Q: What is the target, and where is the site?

A: It is dynein light chain from Eucestoda, the tapeworms. The site spans a strand near its N terminus, the following loop and helix, and neighbouring residues.

Q: The target sequence is: MPHAKAYVKQADMLDQMQQEAVNHAYEALHCNTQYMDIAKHLRTHFDHCYGPSWSCVVGKDFGTSFAYEKKHLISFELKGYTFLLFRGA

The starting binder, a nanobody, is: DVQLVESGGGLVQPGGSLRLSCAASGFTFSSYTMGWFRQAPGKEREFIGAINPNGLLEYYAISERGRFTISRDNSKNTLYLQMNSLRPEDTAVYYCAAVKSYGNGPESAERYDYWGQGTLVTVSS

The two are predicted to dock like this:
Amino acid sequence: MPHAKAYVKQADMLDQMQQEAVNHAYEALHCNTQYMDIAKHLRTHFDHCYGPSWSCVVGKDFGTSFAYEKKHLISFELKGYTFLLFRGA
Amino acid sequence: DVQLVESGGGLVQPGGSLRLSCAASGFTFSSYTMGWFRQAPGKEREFIGAINPNGLLEYYAISERGRFTISRDNSKNTLYLQMNSLRPEDTAVYYCAAVKSYGNGPESAERYDYWGQGTLVTVSS
């Protein structure tokens, strides 16, 4: 399998959960081609494993502002895409 | 016992490059998050970057992204920092550090369990 490094841009999230977010983002990229489907793949995984209400944004260049639940936010770059994953406050 | 030994520091001209190494012994290197910090004269210690145990998650201080690259070789128990486009403001003592679990993020120096003695990098004409 190719090595895919993630550059973590911002994290307020336990390190084990950060690793899971990146692992499943990699899987989402392998399984999907459309941004919305990639984001849905990652978000629904986190909803299943940790309960609702997660949100995910995938893109190349965007700004965001939102409230989020403490310890439930990560933003990272993987394979040329920017991922933002968080749980709503 | 645990040792972290940095090497590769020295004098370099602005715009130049250096590769720092940190040789680790006395603990299971592949189970630790490794970080690089620096301290310039008269300043507080500053986070540069970190890399998780399997090398797949990289963290950088926002100001250093694009110039510095952290990497690790678990088969050699060695951490690396590639520094490019060096500037006089990069002059500092560079430290490697190790932590098993850092909680939310690896930028807090007080979370690190083990520290090297540092290697001096001087960027000057």

How should I read the comparisons?

A: Every structure and effect on binding here comes from computation, not experiment. Each round is compared with the parent sequence, the best design so far. Numbering is sequential along each chain, not an antibody scheme.

Q: What does L56K/G103E do?

A: It is predicted to weaken binding greatly. In the parent sequence, L56 in CDR2 and G103 in CDR3 make backbone hydrogen bonds with target A6 and D15, respectively. The variant cannot be placed reliably, so its contacts offer no explanation.

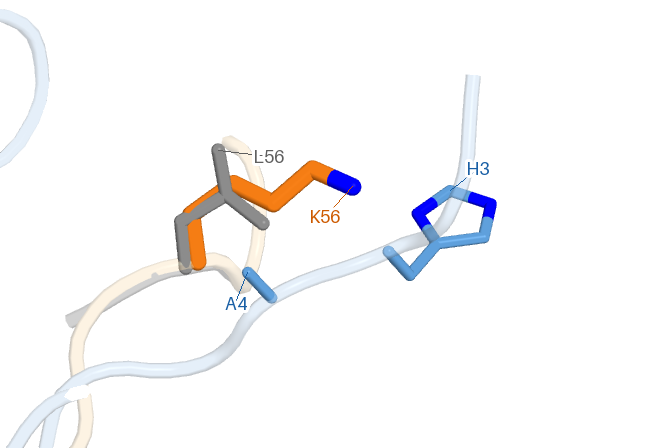
L56K is overlaid on the parent pose near target H3 and A4, with the old side chain gray, the new orange and target residues blue. Only one of the repeated predictions is pictured each time, with dashes for its possible hydrogen bonds; the description keeps to bonds found in a majority of the models.

Q: And T33N/G103T?

A: Predicted binding is greatly improved, and this becomes the parent sequence. In CDR1, T33 has no steady contact, whereas N33 hydrogen-bonds to target D15. T103 trades glycine's backbone bond with D15 for packing and a hydrogen bond with target K71, while binder Y102 pairs with the D15 backbone. Either small polar replacement could contribute.

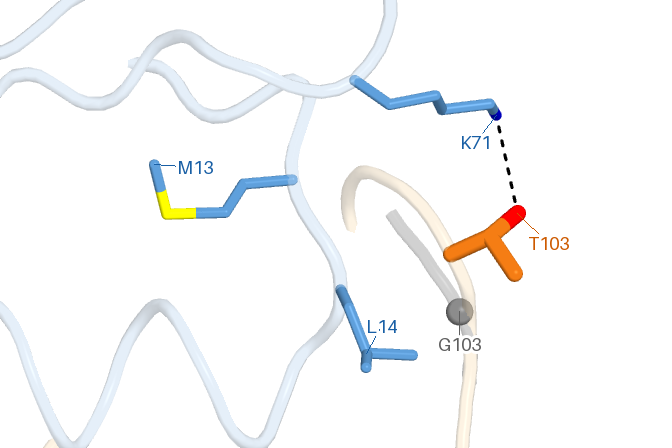
G103T is shown with target M13, L14 and K71.

Q: What about N52S/L57I?

A: This variant is much less likely to bind, by the model. The shorter serine loses asparagine's hydrogen bond to target Q19. Isoleucine keeps leucine's contacts with target V8, Q19 and V22, but not Q18. Binder T103 also loses its bond to target K71.

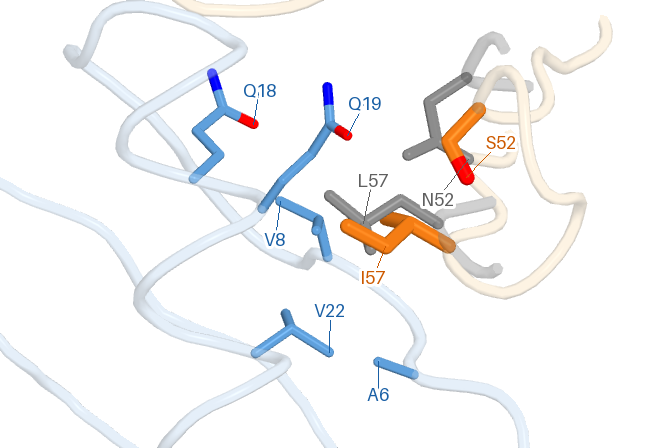
N52S and L57I appear with target V8, Q18, Q19 and V22.

Q: How does E58V/Y59A fare?

A: It is predicted to diminish binding sharply. Valine keeps the backbone bonds to target A6 and V8 but gives up glutamate's salt bridge with target K5. Alanine still touches V8 but cannot make tyrosine's hydrogen bond to target Q18. This round alone cannot separate those losses.

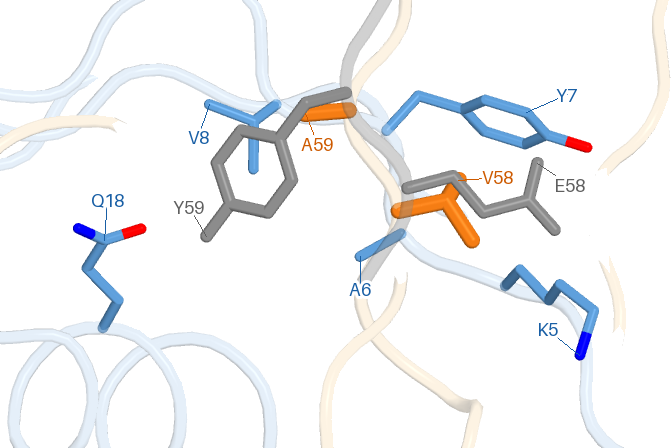
E58V and Y59A are shown with target K5, Y7, V8 and Q18.

Q: What happens with Y59V/T103V?

A: Predicted binding is greatly reduced, and no dependable pose emerges. Both replacements remove hydroxyls, which in the parent sequence link Y59 to target Q18 and T103 to target K71. That is a possible cause.

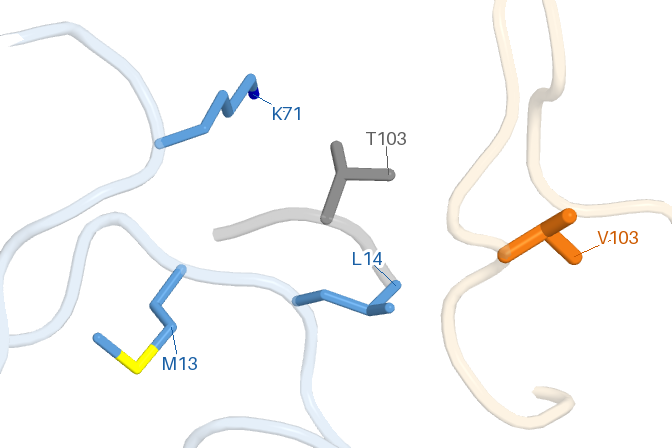
T103V is laid onto the parent pose beside target M13, L14 and K71.

Q: And E58V/Y102S?

A: The pair is predicted to strengthen binding and is carried forward. V58 loses the salt bridge but retains its backbone bonds and lies against target Y7. S102 only grazes target D15, which gains a salt bridge with binder R111 and loses its bond to binder N33. The backbone of binder G55 gains a bond to target K5. These mixed changes do not clearly explain the gain, but they suggest that Y59A was the costlier half of E58V/Y59A.

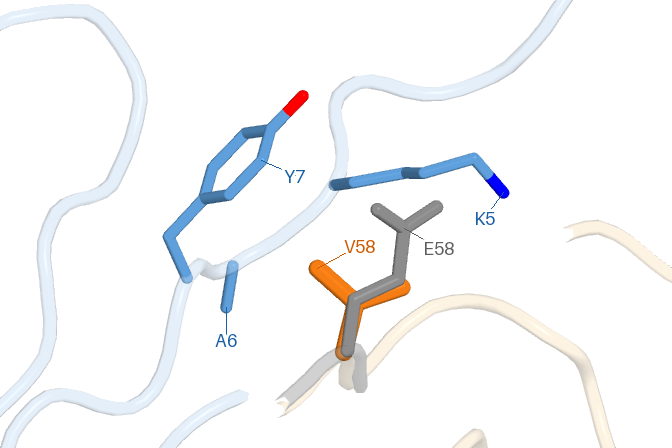
E58V appears beside target K5, A6 and Y7.

Q: What follows from L56W/Y59I?

A: It is predicted to be strongly deleterious, and the binder's placement is uncertain. Tryptophan may be too bulky where L56 meets target H3, and isoleucine cannot supply tyrosine's hydrogen bond to target Q18.

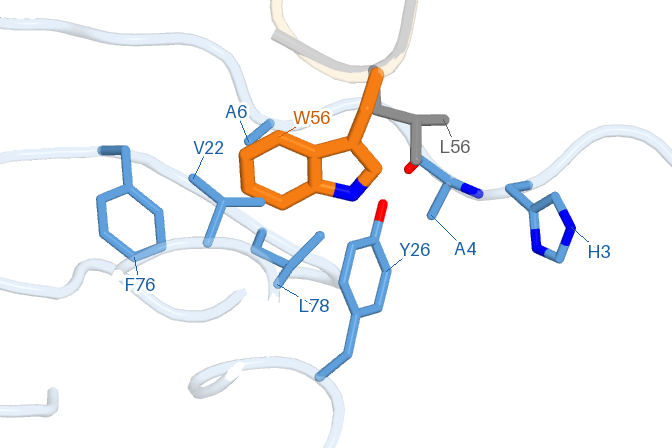
L56W is overlaid on the parent pose near target H3, A6, V22 and Y26.

Q: How about S102Y/N104G?

A: It is predicted to boost binding, giving a new parent sequence. The restored Y102 rests against target D15 and bonds to it through the backbone. N104 has no steady contact by this stage, whereas the G104 backbone bonds to target M13 and Q18, perhaps because glycine lets the loop settle closer. Binder N33 regains D15 as R111 lets go, and framework R65 meets target Y7 and forms a salt bridge with target E77.

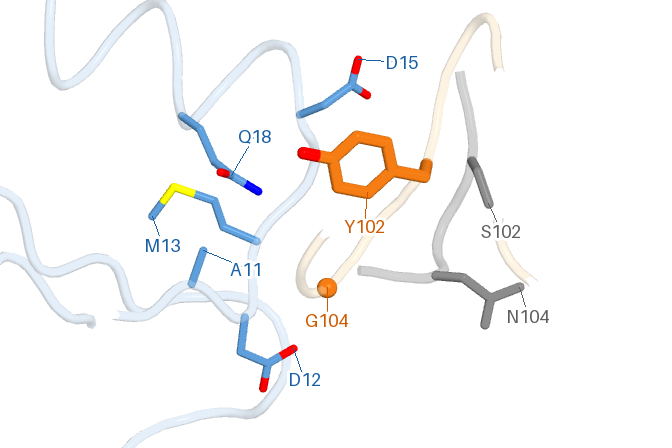
S102Y and N104G are shown with target M13, D15 and Q18.

Q: What does G55E/V58D do?

A: By the model, binding becomes much less likely. E55 loses glycine's backbone bond to target K5 and scarcely reaches it. D58 forms a salt bridge with K5 but leaves target Y7, and binder T103 loses its bond to the backbone of target L14. Matching the lysine's charge apparently does not compensate.

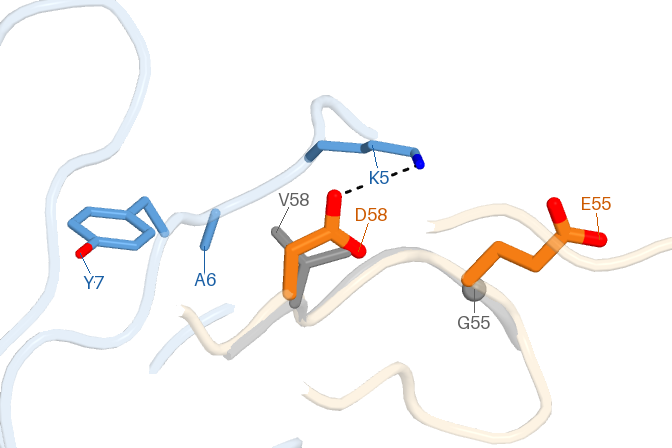
G55E and V58D appear with target K5, A6 and Y7.

Q: And Y102A/G105V?

A: Predicted binding is reduced. Alanine keeps the backbone bonds to target D15 but lacks the ring that lies against it. V105 exchanges glycine's backbone bond with target A11 for packing against target Q10 and A11. Binder N33 and S101 also lose their bonds to D15, suggesting a shifted loop.

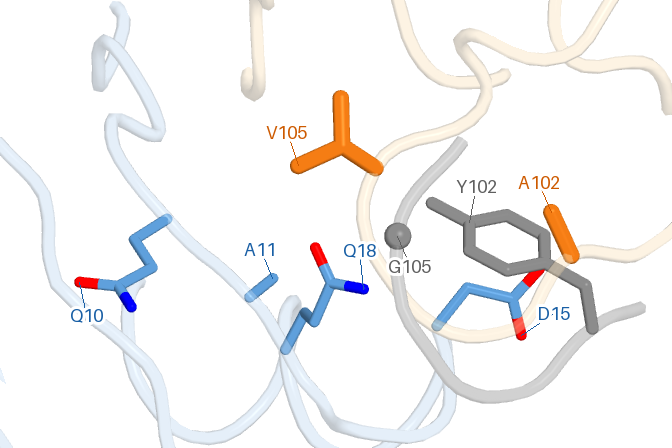
Y102A and G105V are shown with target Q10, A11 and D15.

Q: What about T103G/G104N?

A: Restoring these starting residues is predicted to weaken binding greatly. G103 bonds to the target D15 backbone but forfeits threonine's contacts with target L14 and K71. N104 reaches the target M13 backbone through its side chain instead of its main chain. Binder N33, Y102 and G105 lose hydrogen bonds too, so the disturbance seems to spread.

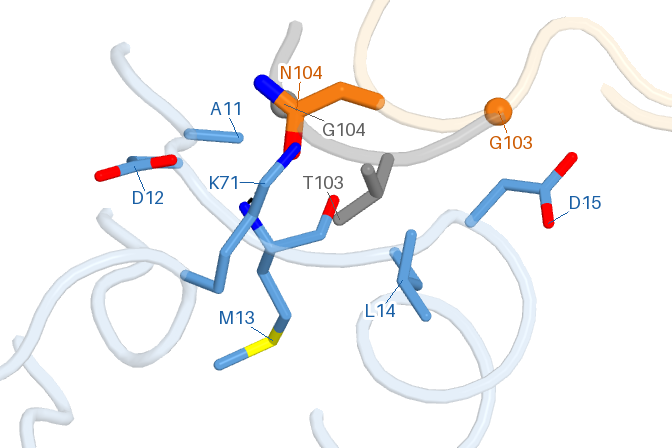
T103G and G104N appear with target M13, L14, D15 and K71.

Q: How does Y59E/G104A compare?

A: It is far less likely to bind, by the model, which finds no reliable arrangement. Glutamate puts a charge where tyrosine meets the nonpolar target V8, and alanine might hinder the loop's approach to target M13. Both explanations are inferences from the parent structure.

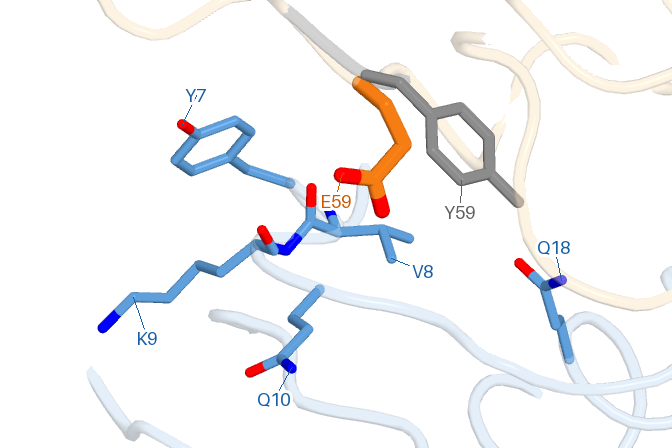
Y59E is laid onto the parent pose near target Y7, V8 and Q18.

Q: And Y102F/G104Y?

A: This is predicted to diminish binding. F102 stays against target D15 but no longer pairs with its backbone. Y104 lies against target M13, L14 and K71, yet lacks glycine's backbone bond to M13, and binder T103 loses hold of L14. The added bulk seems not to repay the lost bonds.

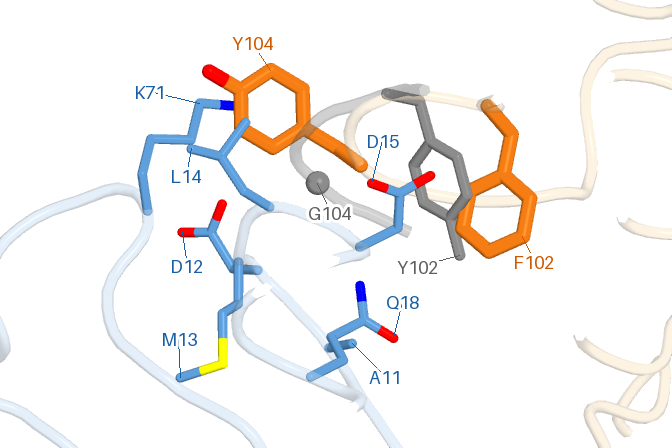
Y102F and G104Y are shown with target M13, L14, D15 and K71.

Q: What happens with Y59F/G104D?

A: Predicted binding is sharply reduced. Phenylalanine keeps the contact with target V8 but has no hydroxyl for target Q18. D104 loses glycine's backbone bonds to target M13 and Q18 and only brushes the surface, where target D12 may repel it.

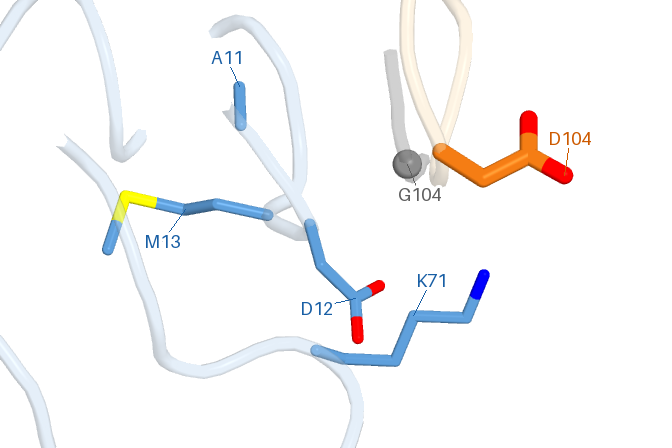
G104D appears beside target A11, D12, M13 and K71.

Q: What about N33R/Y59F?

A: It is predicted to be highly deleterious, with no trustworthy pose to explain why. Arginine could complement target D15 in charge but may be too long to replace N33, and F59 again lacks the hydroxyl that reaches target Q18.

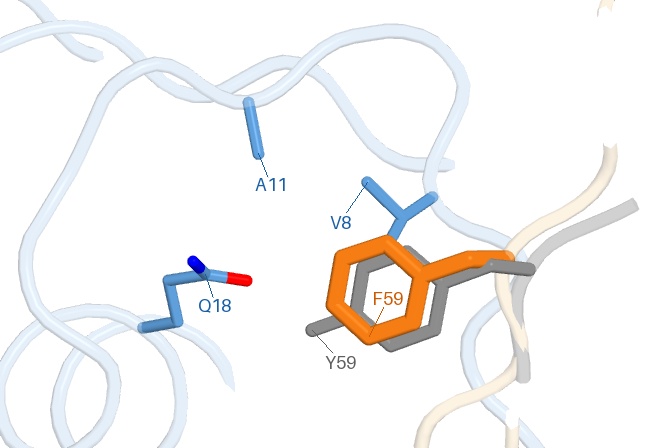
Y59F is shown with target V8, A11 and Q18.

Q: And G55A/Y102R?

A: The pair is predicted to weaken binding greatly. The local contacts do not explain this: A55 keeps the backbone bond to target K5, and R102 keeps tyrosine's contacts with target D15 while adding a salt bridge. The cost may lie nearby, since binder S101 loses its bond to D15, and T103 loses its bond to target L14 and its packing against target K71.

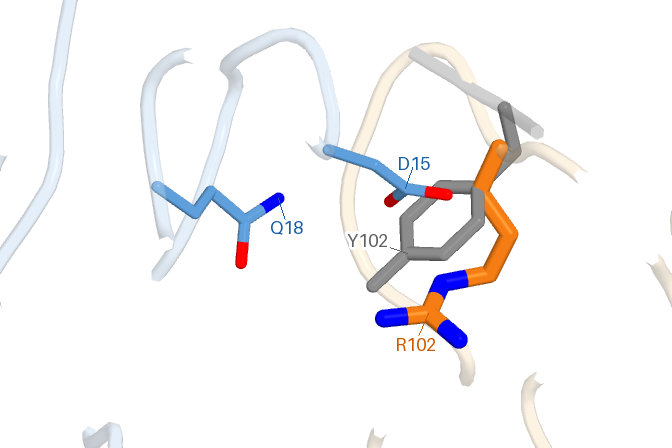
Y102R appears with target D15 and Q18.

Q: Which design ranks highest overall?

A: The one carrying T33N/E58V/G103T/N104G. Its predicted binding is greatly improved over the start, and its interface is modelled with confidence. Its sequence is: DVQLVESGGGLVQPGGSLRLSCAASGFTFSSYNMGWFRQAPGKEREFIGAINPNGLLVYYAISERGRFTISRDNSKNTLYLQMNSLRPEDTAVYYCAAVKSYTGGPESAERYDYWGQGTLVTVSS

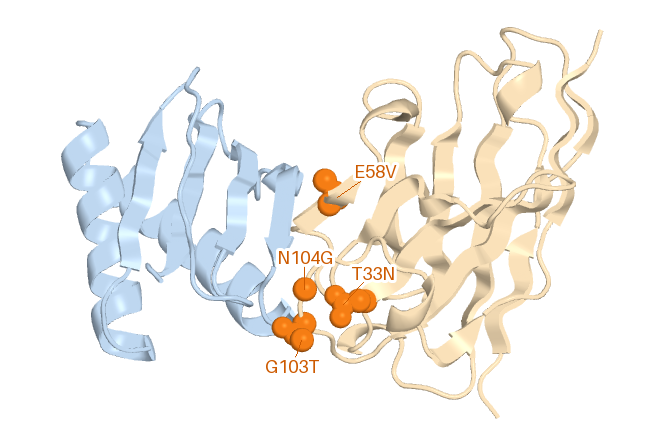
The whole complex shows the target in pale blue and the binder in pale orange, with side chains that differ from the start as orange spheres.

Q: What does this target want from a binder?

A: The predictions favor a CDR2 whose backbone at positions 56 and 58 pairs with target A6 and V8. Around it, binder L57 supplies nonpolar packing against the helix, N52 an amide for target Q19, and V58, Y60 and R65 cover target Y7. Tyrosine at 59 offers both a ring for V8 and a hydroxyl for target Q18. Every variant replacing it ranks far lower, though always with another replacement alongside.

They also favor small polar side chains at binder 33 and 101 for target D15, tyrosine at 102, threonine at 103 against target L14 and K71, and glycines at 104 and 105 for backbone bonds to target M13 and A11. With the caution that replacements come in pairs, they argue against adding bulk at those glycines, or adding charges for K5 or D15 at the expense of existing packing and hydrogen bonds.